Interviewer: The target is a RanBD1 domain-containing protein from Oomycota: SDSPDDDCVFDAEKAKVFEFKKDEKRWADKGLHPLKVLVNKDSKKARILVRNEIGKIVLNSSLYKGMSIKAHETKGKKTGVIVSLQVDGAMTQYLLKVNAAKVDEFTKALEKAAASS

The starting nanobody, numbered sequentially, is: EVQLQASGGGLVQPGGSLRLSCAASGIIFSDYYMSWYRQAPGKQREVVATIIGEDSPSYQDSVEGRFTISRDMAKNTVYLQMNSLKPEDTAVYFCNANSEYNLAIDYWGQGTQVTVSS

This is the structural model for those sequences.
Amino acid sequence: SDSPDDDCVFDAEKAKVFEFKKDEKRWADKGLHPLKVLVNKDSKKARILVRNEIGKIVLNSSLYKGMSIKAHETKGKKTGVIVSLQVDGAMTQYLLKVNAAKVDEFTKALEKAAASS
Amino acid sequence: EVQLQASGGGLVQPGGSLRLSCAASGIIFSDYYMSWYRQAPGKQREVVATIIGEDSPSYQDSVEGRFTISRDMAKNTVYLQMNSLKPEDTAVYFCNANSEYNLAIDYWGQGTQVTVSS
């Protein structure tokens, strides 16, 4: 949520979201949507929030200390990150693609937000 | 100038098959995420399938196992093979090229109507 109780520490106007399906060994396409990294002003708990155009939650998951954040490259250029997030009680890998120029900023924002969680 | 020409739609009975084609000009496939989207009456446009990176496919859950996205680099054409069609697949289908470098930049083909009805 874009509540007044959160600081937005990273904002991508558009991100492609893919969810890894372990039993099918494939990426499920969750679409192209705005993505934010939010940190609660009081608790300092951090989360990734992705909403579609009508406000429906596509991804809303907490960051945590020690989470894996790995750059994802296409043709030698960083185009996103792979993260493991807890969704509905299970650890699930997500591939989050953003503009290449913003990948380093995105990674650093995720690392900082996760460390303070 | 980027242009995408989608074709191959039609009327088909449940359980039938169609193959959609999207001929592209003015783009280098390696710089774009190529996708098929669809829009049913009164519904939001939704992604159906995307080619991730070097020909890795991805699909929305409702079409996995029935649809196959592919491309022919020599013909600069993207395909959607649709098998085991259901009435709920009825929609206008659009091909889309979305810049890998700036995800706010995308190009859309004209839609092609797919109607699945007995």
């Amino acid at each position: 949520s874009d509540s007044p109780d959160d600081d937005c520490v990273f904002d991508a106007e558009k991100a492609k979201v893919f969810e890894f399906k372990k039993d099918e060994k494939r990426w499920a396409d969750k679409g192209l949507h705005p993505l934010k990294v939010l940190v609660n002003k009081d608790s300092k708990k951090a989360r990734i929030l992705v909403r579609n155009e009508i406000g429906k939650i596509v991804l809303n998951s907490s960051l945590y200390k020690g989470m894996s954040i790995k750059a994802h490259e296409t043709k030698g250029k960083k185009t996103g990150v792979i993260v493991s997030l807890q969704v509905d009680g299970a650890m699930t890998q997500y591939l989050l693609k953003v503009n290449a120029a913003k990948v380093d900023e995105f990674t650093k924002a995720l690392e900082k937000a996760a460390a303070s969680s | 100038e980027v242009q995408l020409q989608a074709s191959g739609g039609g009327l088909v009975q449940p359980g039938g098959s169609l193959r959609l084609s999207c001929a592209a000009s003015g783009i280098i496939f390696s710089d774009y995420y190529m996708s098929w989207y669809r829009q049913a009456p009164g519904k939001q446009r939704e992604v159906v399938a995307t080619i991730i990176g070097e020909d890795s496919p991805s699909y929305q859950d409702s079409v996995e196992g029935r649809f196959t996205i592919s491309r022919d680099m020599a013909k600069n054409t993207v395909y959607l093979q649709m098998n085991s069609l259901k009435p709920e697949d009825t929609a206008v289908y659009f091909c889309n090229a979305n810049s890998e470098y700036n995800l706010a930049i995308d190009y859309w083909g004209q839609g092609t109507q797919v109607t699945v009805s007995s």

Designer: All structures and binding outcomes here are computed, and none has been tested experimentally.

Interviewer: What does the first step, Tyr33Pro/Ser35Tyr/Asn102Gly, do to the binder?

Designer: It is predicted to bind far worse, and no reliable pose emerges. Tyr33 in CDR1 originally rests against the target's Lys16 and Lys97, hydrogen bonding to the latter, while Ser35 and Asn102 hardly reach the target. Losing the aromatic side chain could matter, but the three substitutions cannot be separated.

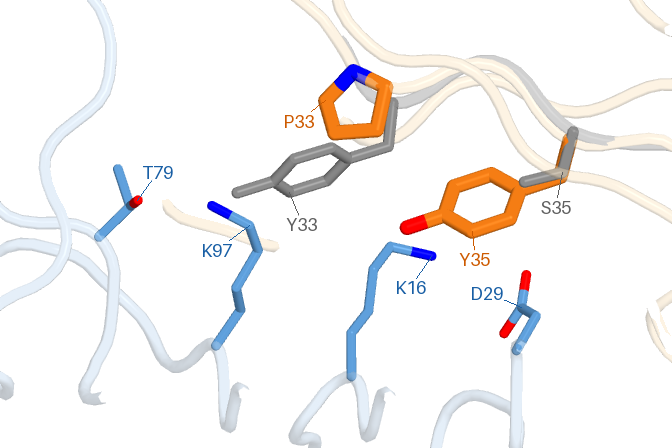
Tyr33Pro and Ser35Tyr, laid onto the earlier pose near target Lys16, Asp29, Thr79 and Lys97, with old side chains gray, new ones orange and target residues blue. In every panel, a dashed line is a polar contact in that particular model; the text goes by what most predictions agree on, which may be fewer bonds.

Interviewer: And Asn102Thr alone?

Designer: The predicted effect is strongly negative. This CDR3 asparagine only grazes the target's Asn99, yet with threonine the complex cannot be modelled confidently. So light a contact does not explain the loss.

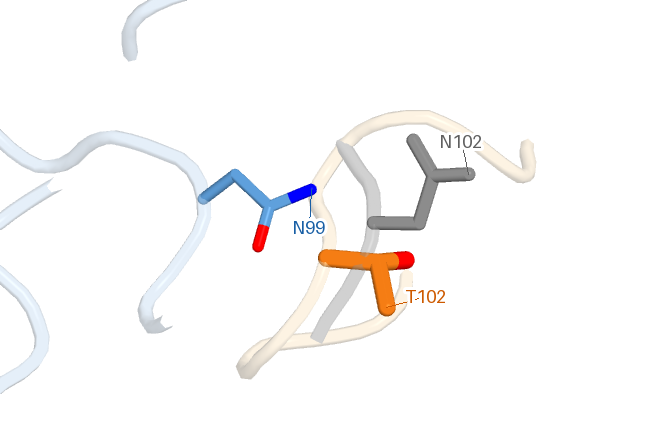
Asn102Thr beside target Asn99.

Interviewer: How about Ser58Glu/Tyr101Phe/Asn102Asp?

Designer: That is predicted to impair binding severely, again without a trustworthy pose. In the incumbent, still the starting design, Ser58 in CDR2 lies against the target's Phe18 and Trp27, and Tyr101 against its Lys77. Charge may be unwelcome beside those aromatic rings, but any of the substitutions could be responsible.

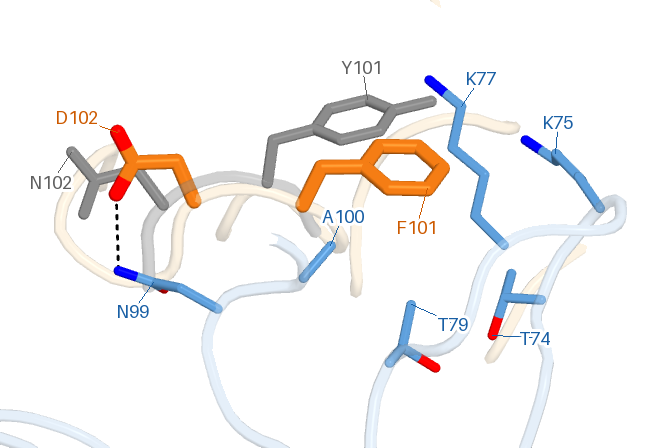
Tyr101Phe and Asn102Asp near target Thr74, Lys75, Lys77, Thr79, Asn99 and Ala100.

Interviewer: What happens with Ile52Leu in CDR2?

Designer: It is predicted to be tolerated. Leucine keeps isoleucine's contact with the target's Phe18 and Trp27 and also reaches Lys97. Either branched hydrocarbon seems to suit this aromatic patch, and the incumbent stays.

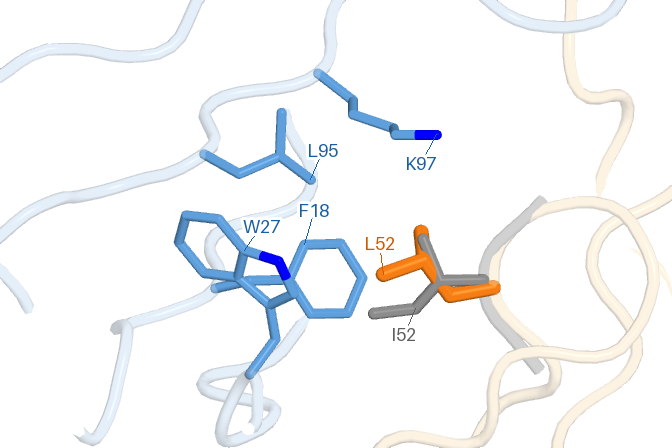
Ile52Leu with target Phe18, Trp27, Leu95 and Lys97.

Interviewer: What about Ser35Asp?

Designer: The variant is predicted to bind much worse. Serine scarcely meets the target's Lys16, whereas aspartate forms a salt bridge with it, but the binder's Asn98 stops packing against that lysine. The new pair may not repay the cost of shedding water from a carboxylate and disturbing a neighbor.

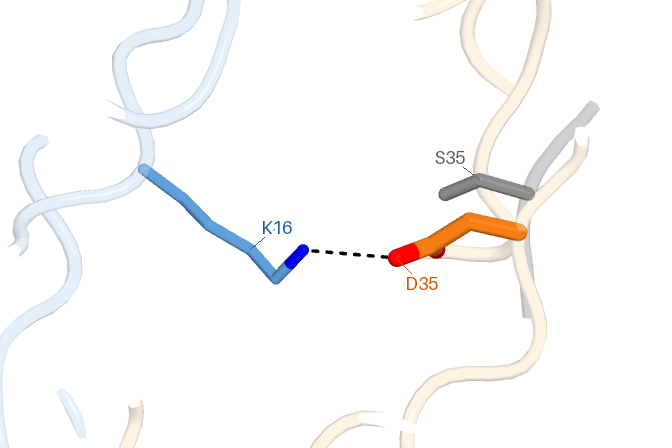
Ser35Asp beside target Lys16.

Interviewer: Where does Gly53Asn leave things?

Designer: The predicted effect is neutral. This CDR2 glycine just brushes the target's Thr74, and asparagine comes only loosely near His72, Thr74 and Lys97. The binder's Ser58 gains a hydrogen bond to target Asp29, but the substitution is not kept.

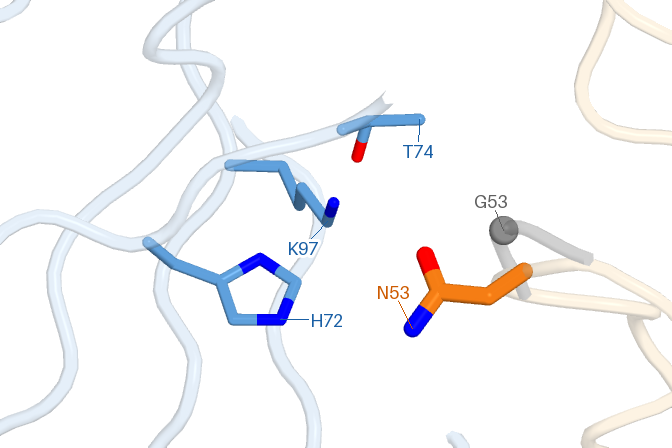
Gly53Asn with target His72, Thr74 and Lys97.

Interviewer: And Asn102Lys?

Designer: It is predicted to be very damaging. Lysine, like asparagine, hardly contacts the target's Asn99, but the interface shifts. The binder's Ser30 and Asp31 gain polar contacts with target Lys75, and Tyr101 meets Thr79. Meanwhile CDR2 loses Thr50's packing on Phe18, Ile52's on Trp27, and Tyr59's backbone hydrogen bond to Asp29, which may outweigh the gains.

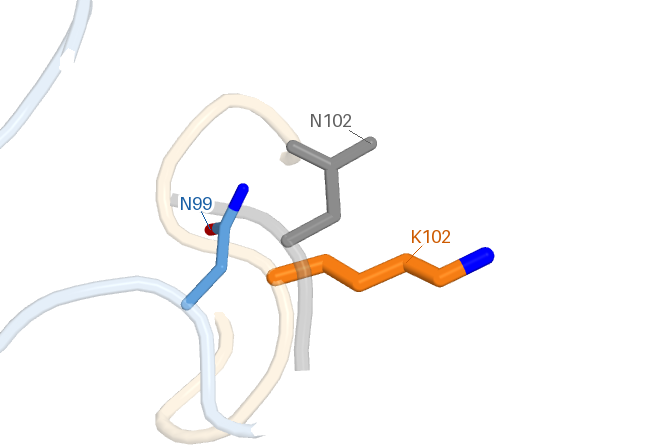
Asn102Lys beside target Asn99.

Interviewer: What does Leu103Tyr do in CDR3?

Designer: The predicted effect is sharply negative, with no dependable pose. Leucine nestles among the target's Lys14, Ala15, Lys16, Leu32 and Val98, and its backbone hydrogen bonds to Asn99. Tyrosine is probably too long and rigid for that niche.

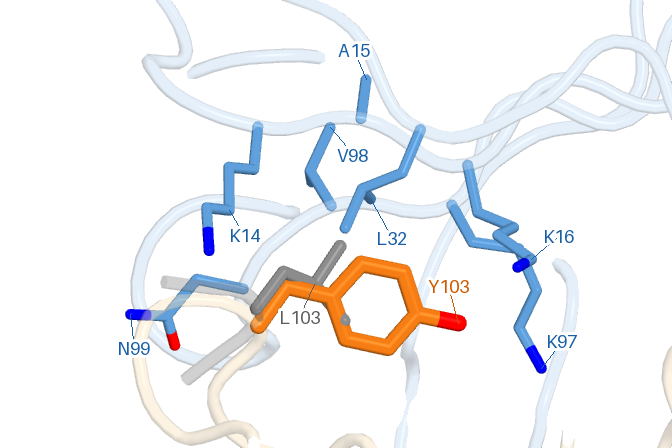
Leu103Tyr among target Lys14, Ala15, Lys16, Leu32, Lys97, Val98 and Asn99.

Interviewer: How does Asn102Leu fare?

Designer: It is predicted to bind far worse, and its placement is uncertain. Threonine, lysine and leucine have each been damaging here, although asparagine has little contact with the target. Perhaps it shapes the CDR3 loop and so positions the binder's Tyr101 and Leu103.

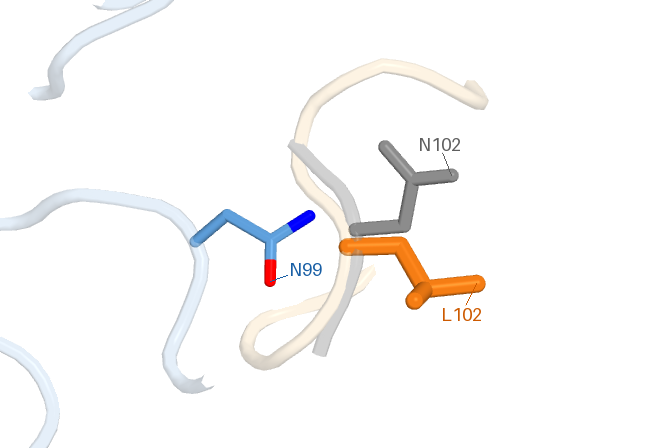
Asn102Leu beside target Asn99.

Interviewer: What about Ile52Met?

Designer: Predicted binding is about unchanged. Methionine leaves the target's Phe18 and Trp27 and only skims Lys75, while the binder's Thr50 and Ser58 also lose aromatic contacts. A new salt bridge from binder Asp55 to target Lys97 may compensate. Isoleucine stays.

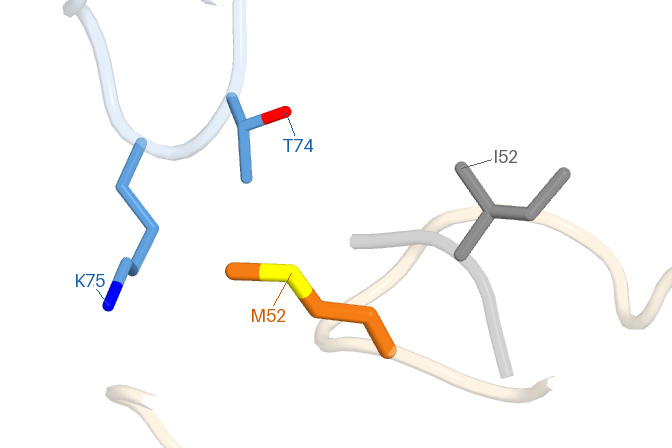
Ile52Met near target Thr74 and Lys75, with the old binder laid onto the new pose.

Interviewer: And Thr50Asn, also in CDR2?

Designer: That is predicted to impair binding greatly, leaving no convincing pose. Threonine both packs against the target's Phe18 and hydrogen bonds to Asp29. Asparagine remains polar but lacks the methyl group and branching that probably let threonine do both.

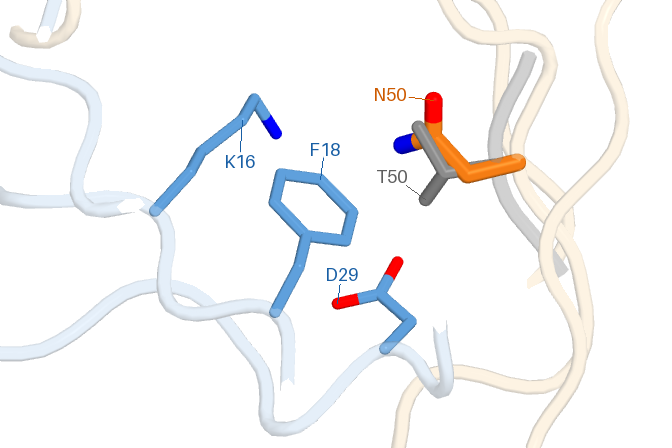
Thr50Asn with target Lys16, Phe18 and Asp29.

Interviewer: What comes of Gly53Asp?

Designer: It is predicted to improve binding. Where glycine offered almost nothing, aspartate hydrogen bonds to the target's His72 and Thr74, packs against Thr74 and forms a salt bridge with Lys97. Similarly sized asparagine made no difference, which suggests that the charge helps. This becomes the incumbent.

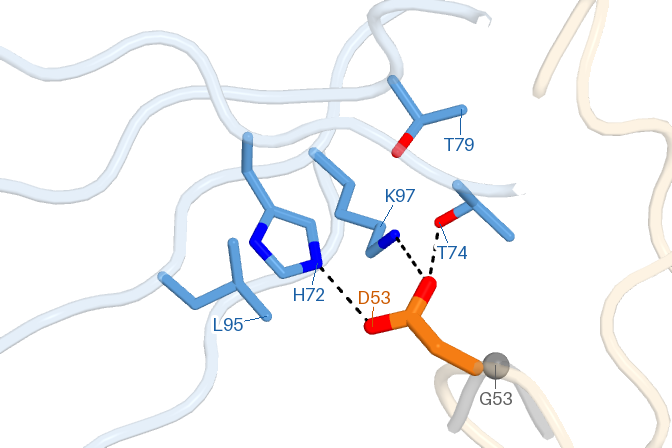
Gly53Asp with target His72, Thr74, Thr79, Leu95 and Lys97.

Interviewer: On that design, what does Asp53Glu/Ser58Ala/Ala104Glu do?

Designer: The combination is predicted to be advantageous. The binder's Glu53 keeps aspartate's contacts except the hydrogen bond to Thr74. Ala58 stays against the target's Phe18 and Trp27 and packs on Asp29 in place of serine's hydrogen bond. In CDR3, Ala104 barely reached target Glu13 and Lys14, whereas Glu104 presses against Glu13 despite their like charges. No single substitution can take the credit, and all three carry forward.

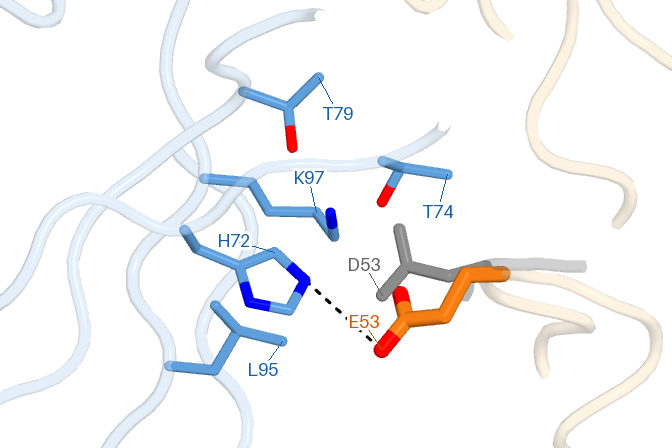
Asp53Glu with target His72, Thr74, Thr79, Leu95 and Lys97.

Interviewer: How about Glu100Val in CDR3?

Designer: The predicted effect is positive. Glutamate's salt bridge with the target's Lys77 gives way to valine packing on Thr74. The binder's Ser30 and Asp31 gain a hydrogen bond and a salt bridge, respectively, with target Lys75, though Val47, Leu103 and Glu104 lose some packing. A compact nonpolar side chain may let the loops settle better around Thr74 and Lys75. This is the new incumbent.

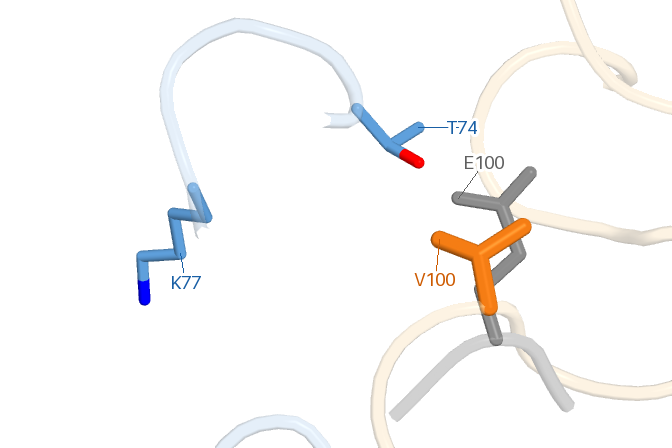
Glu100Val with target Thr74 and Lys77.

Interviewer: And Pro57Asp?

Designer: It is predicted to be tolerated. Either residue at this CDR2 position only grazes the target's Trp27, so the charge apparently has little to engage. The binder's Glu53 loses its packing on target Thr74, and proline is retained.

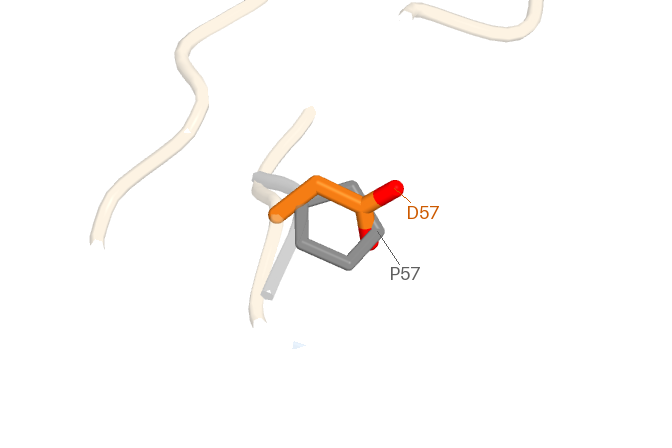
Pro57Asp, with no target residue close enough to be drawn.

Interviewer: What does Ser30Asp do in CDR1?

Designer: Predicted binding stays about level. Serine packs against the target's Lys75 and hydrogen bonds to it, while aspartate sits loosely by Thr74 and Lys75 without forming a salt bridge. New packing between binder Tyr101 and target Thr79 may offset the loss. The incumbent stands.

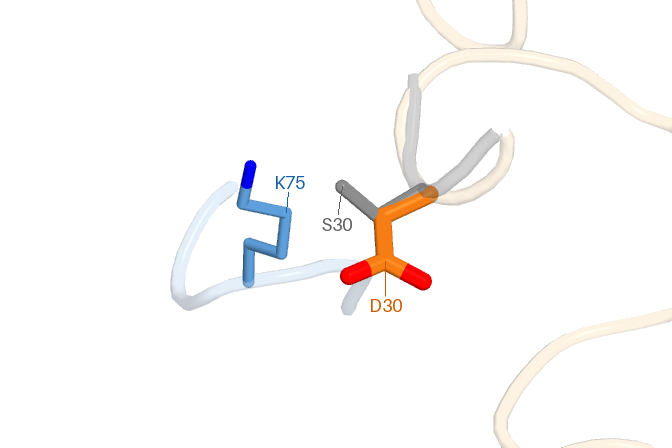
Ser30Asp beside target Lys75.

Interviewer: What happens with Glu53Asp?

Designer: The predicted effect is neutral. Glutamate here bonds to the target's Thr74 and Lys97, whereas the shorter aspartate only brushes His72. The binder's Tyr33 also loses its hydrogen bond to Lys97, and Glu104 its packing on Lys14. These losses do not explain the even outcome, and they caution against relying on any one modelled salt bridge. Glutamate stays.

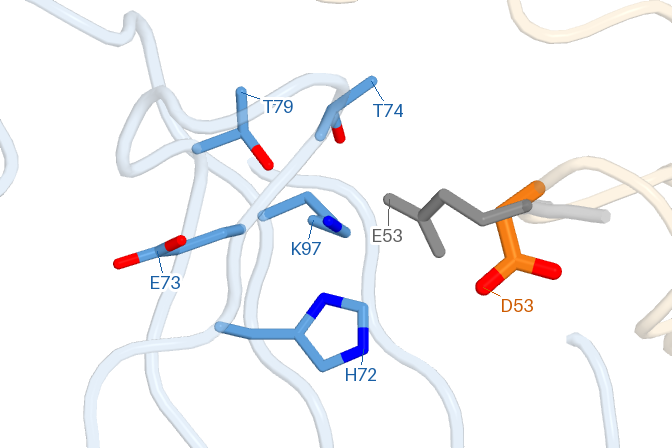
Glu53Asp with target His72, Glu73, Thr74, Thr79 and Lys97.

Interviewer: And Glu104Tyr?

Designer: It is predicted to bind about as well. Glutamate lies near the target's like-charged Glu13, packs on Lys14 and hydrogen bonds to Asn99. Tyrosine gives up the Asn99 bond, hydrogen bonds to Glu13 and packs on Glu13 and Lys14, while binder Leu103 loses contact with target Ala15. The trade seems even, so it is not adopted.

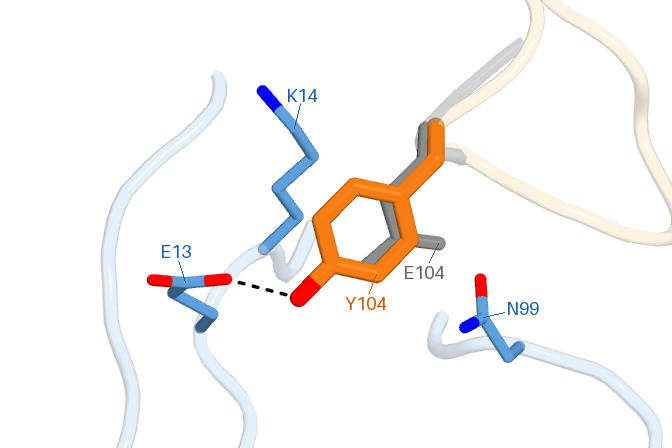
Glu104Tyr with target Glu13, Lys14 and Asn99.

Interviewer: Which design is best overall?

Designer: The incumbent, carrying Gly53Glu/Ser58Ala/Glu100Val/Ala104Glu, has a confidently modelled interface and is predicted to bind far better than the start: EVQLQASGGGLVQPGGSLRLSCAASGIIFSDYYMSWYRQAPGKQREVVATIIEEDSPAYQDSVEGRFTISRDMAKNTVYLQMNSLKPEDTAVYFCNANSVYNLEIDYWGQGTQVTVSS

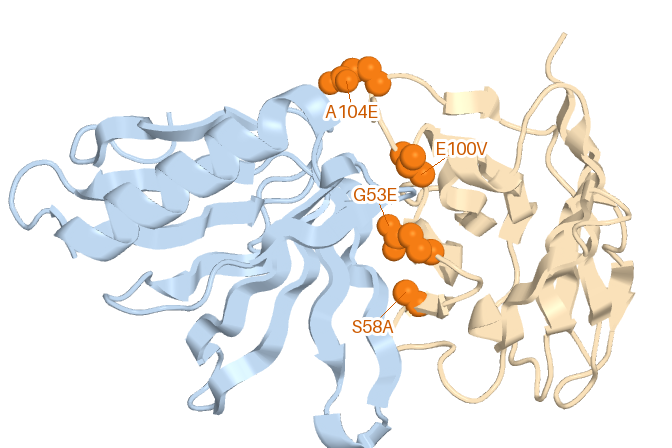
The final complex, with the target pale blue, the binder pale orange and side chains that differ from the start as orange spheres.

Interviewer: What does this target want from a binder?

Designer: The predictions favor compact, uncharged side chains against the target's Phe18 and Trp27: threonine at binder position 50, isoleucine or leucine at 52, and alanine or serine at 58. Alongside them, Tyr59 pairs its backbone with that edge of the target. They also favor an acidic residue at 53, facing the target's Thr74 and Lys97, and valine at 100 against Thr74.

The best model keeps the binder's Tyr33 and Asn98 on target Lys16, Ser30 and Asp31 on Lys75, and Tyr101 on Lys77. Leu103 fills its niche, and Asn102 appears important despite its slight contact. Positions 30, 57 and 104 accept the alternatives tried.

The predictions disfavor replacing Asn102, enlarging Leu103 to tyrosine, or putting asparagine at 50 or aspartate at 35. Although the target presents many lysines, an added acid is not predicted to help merely by lying near one.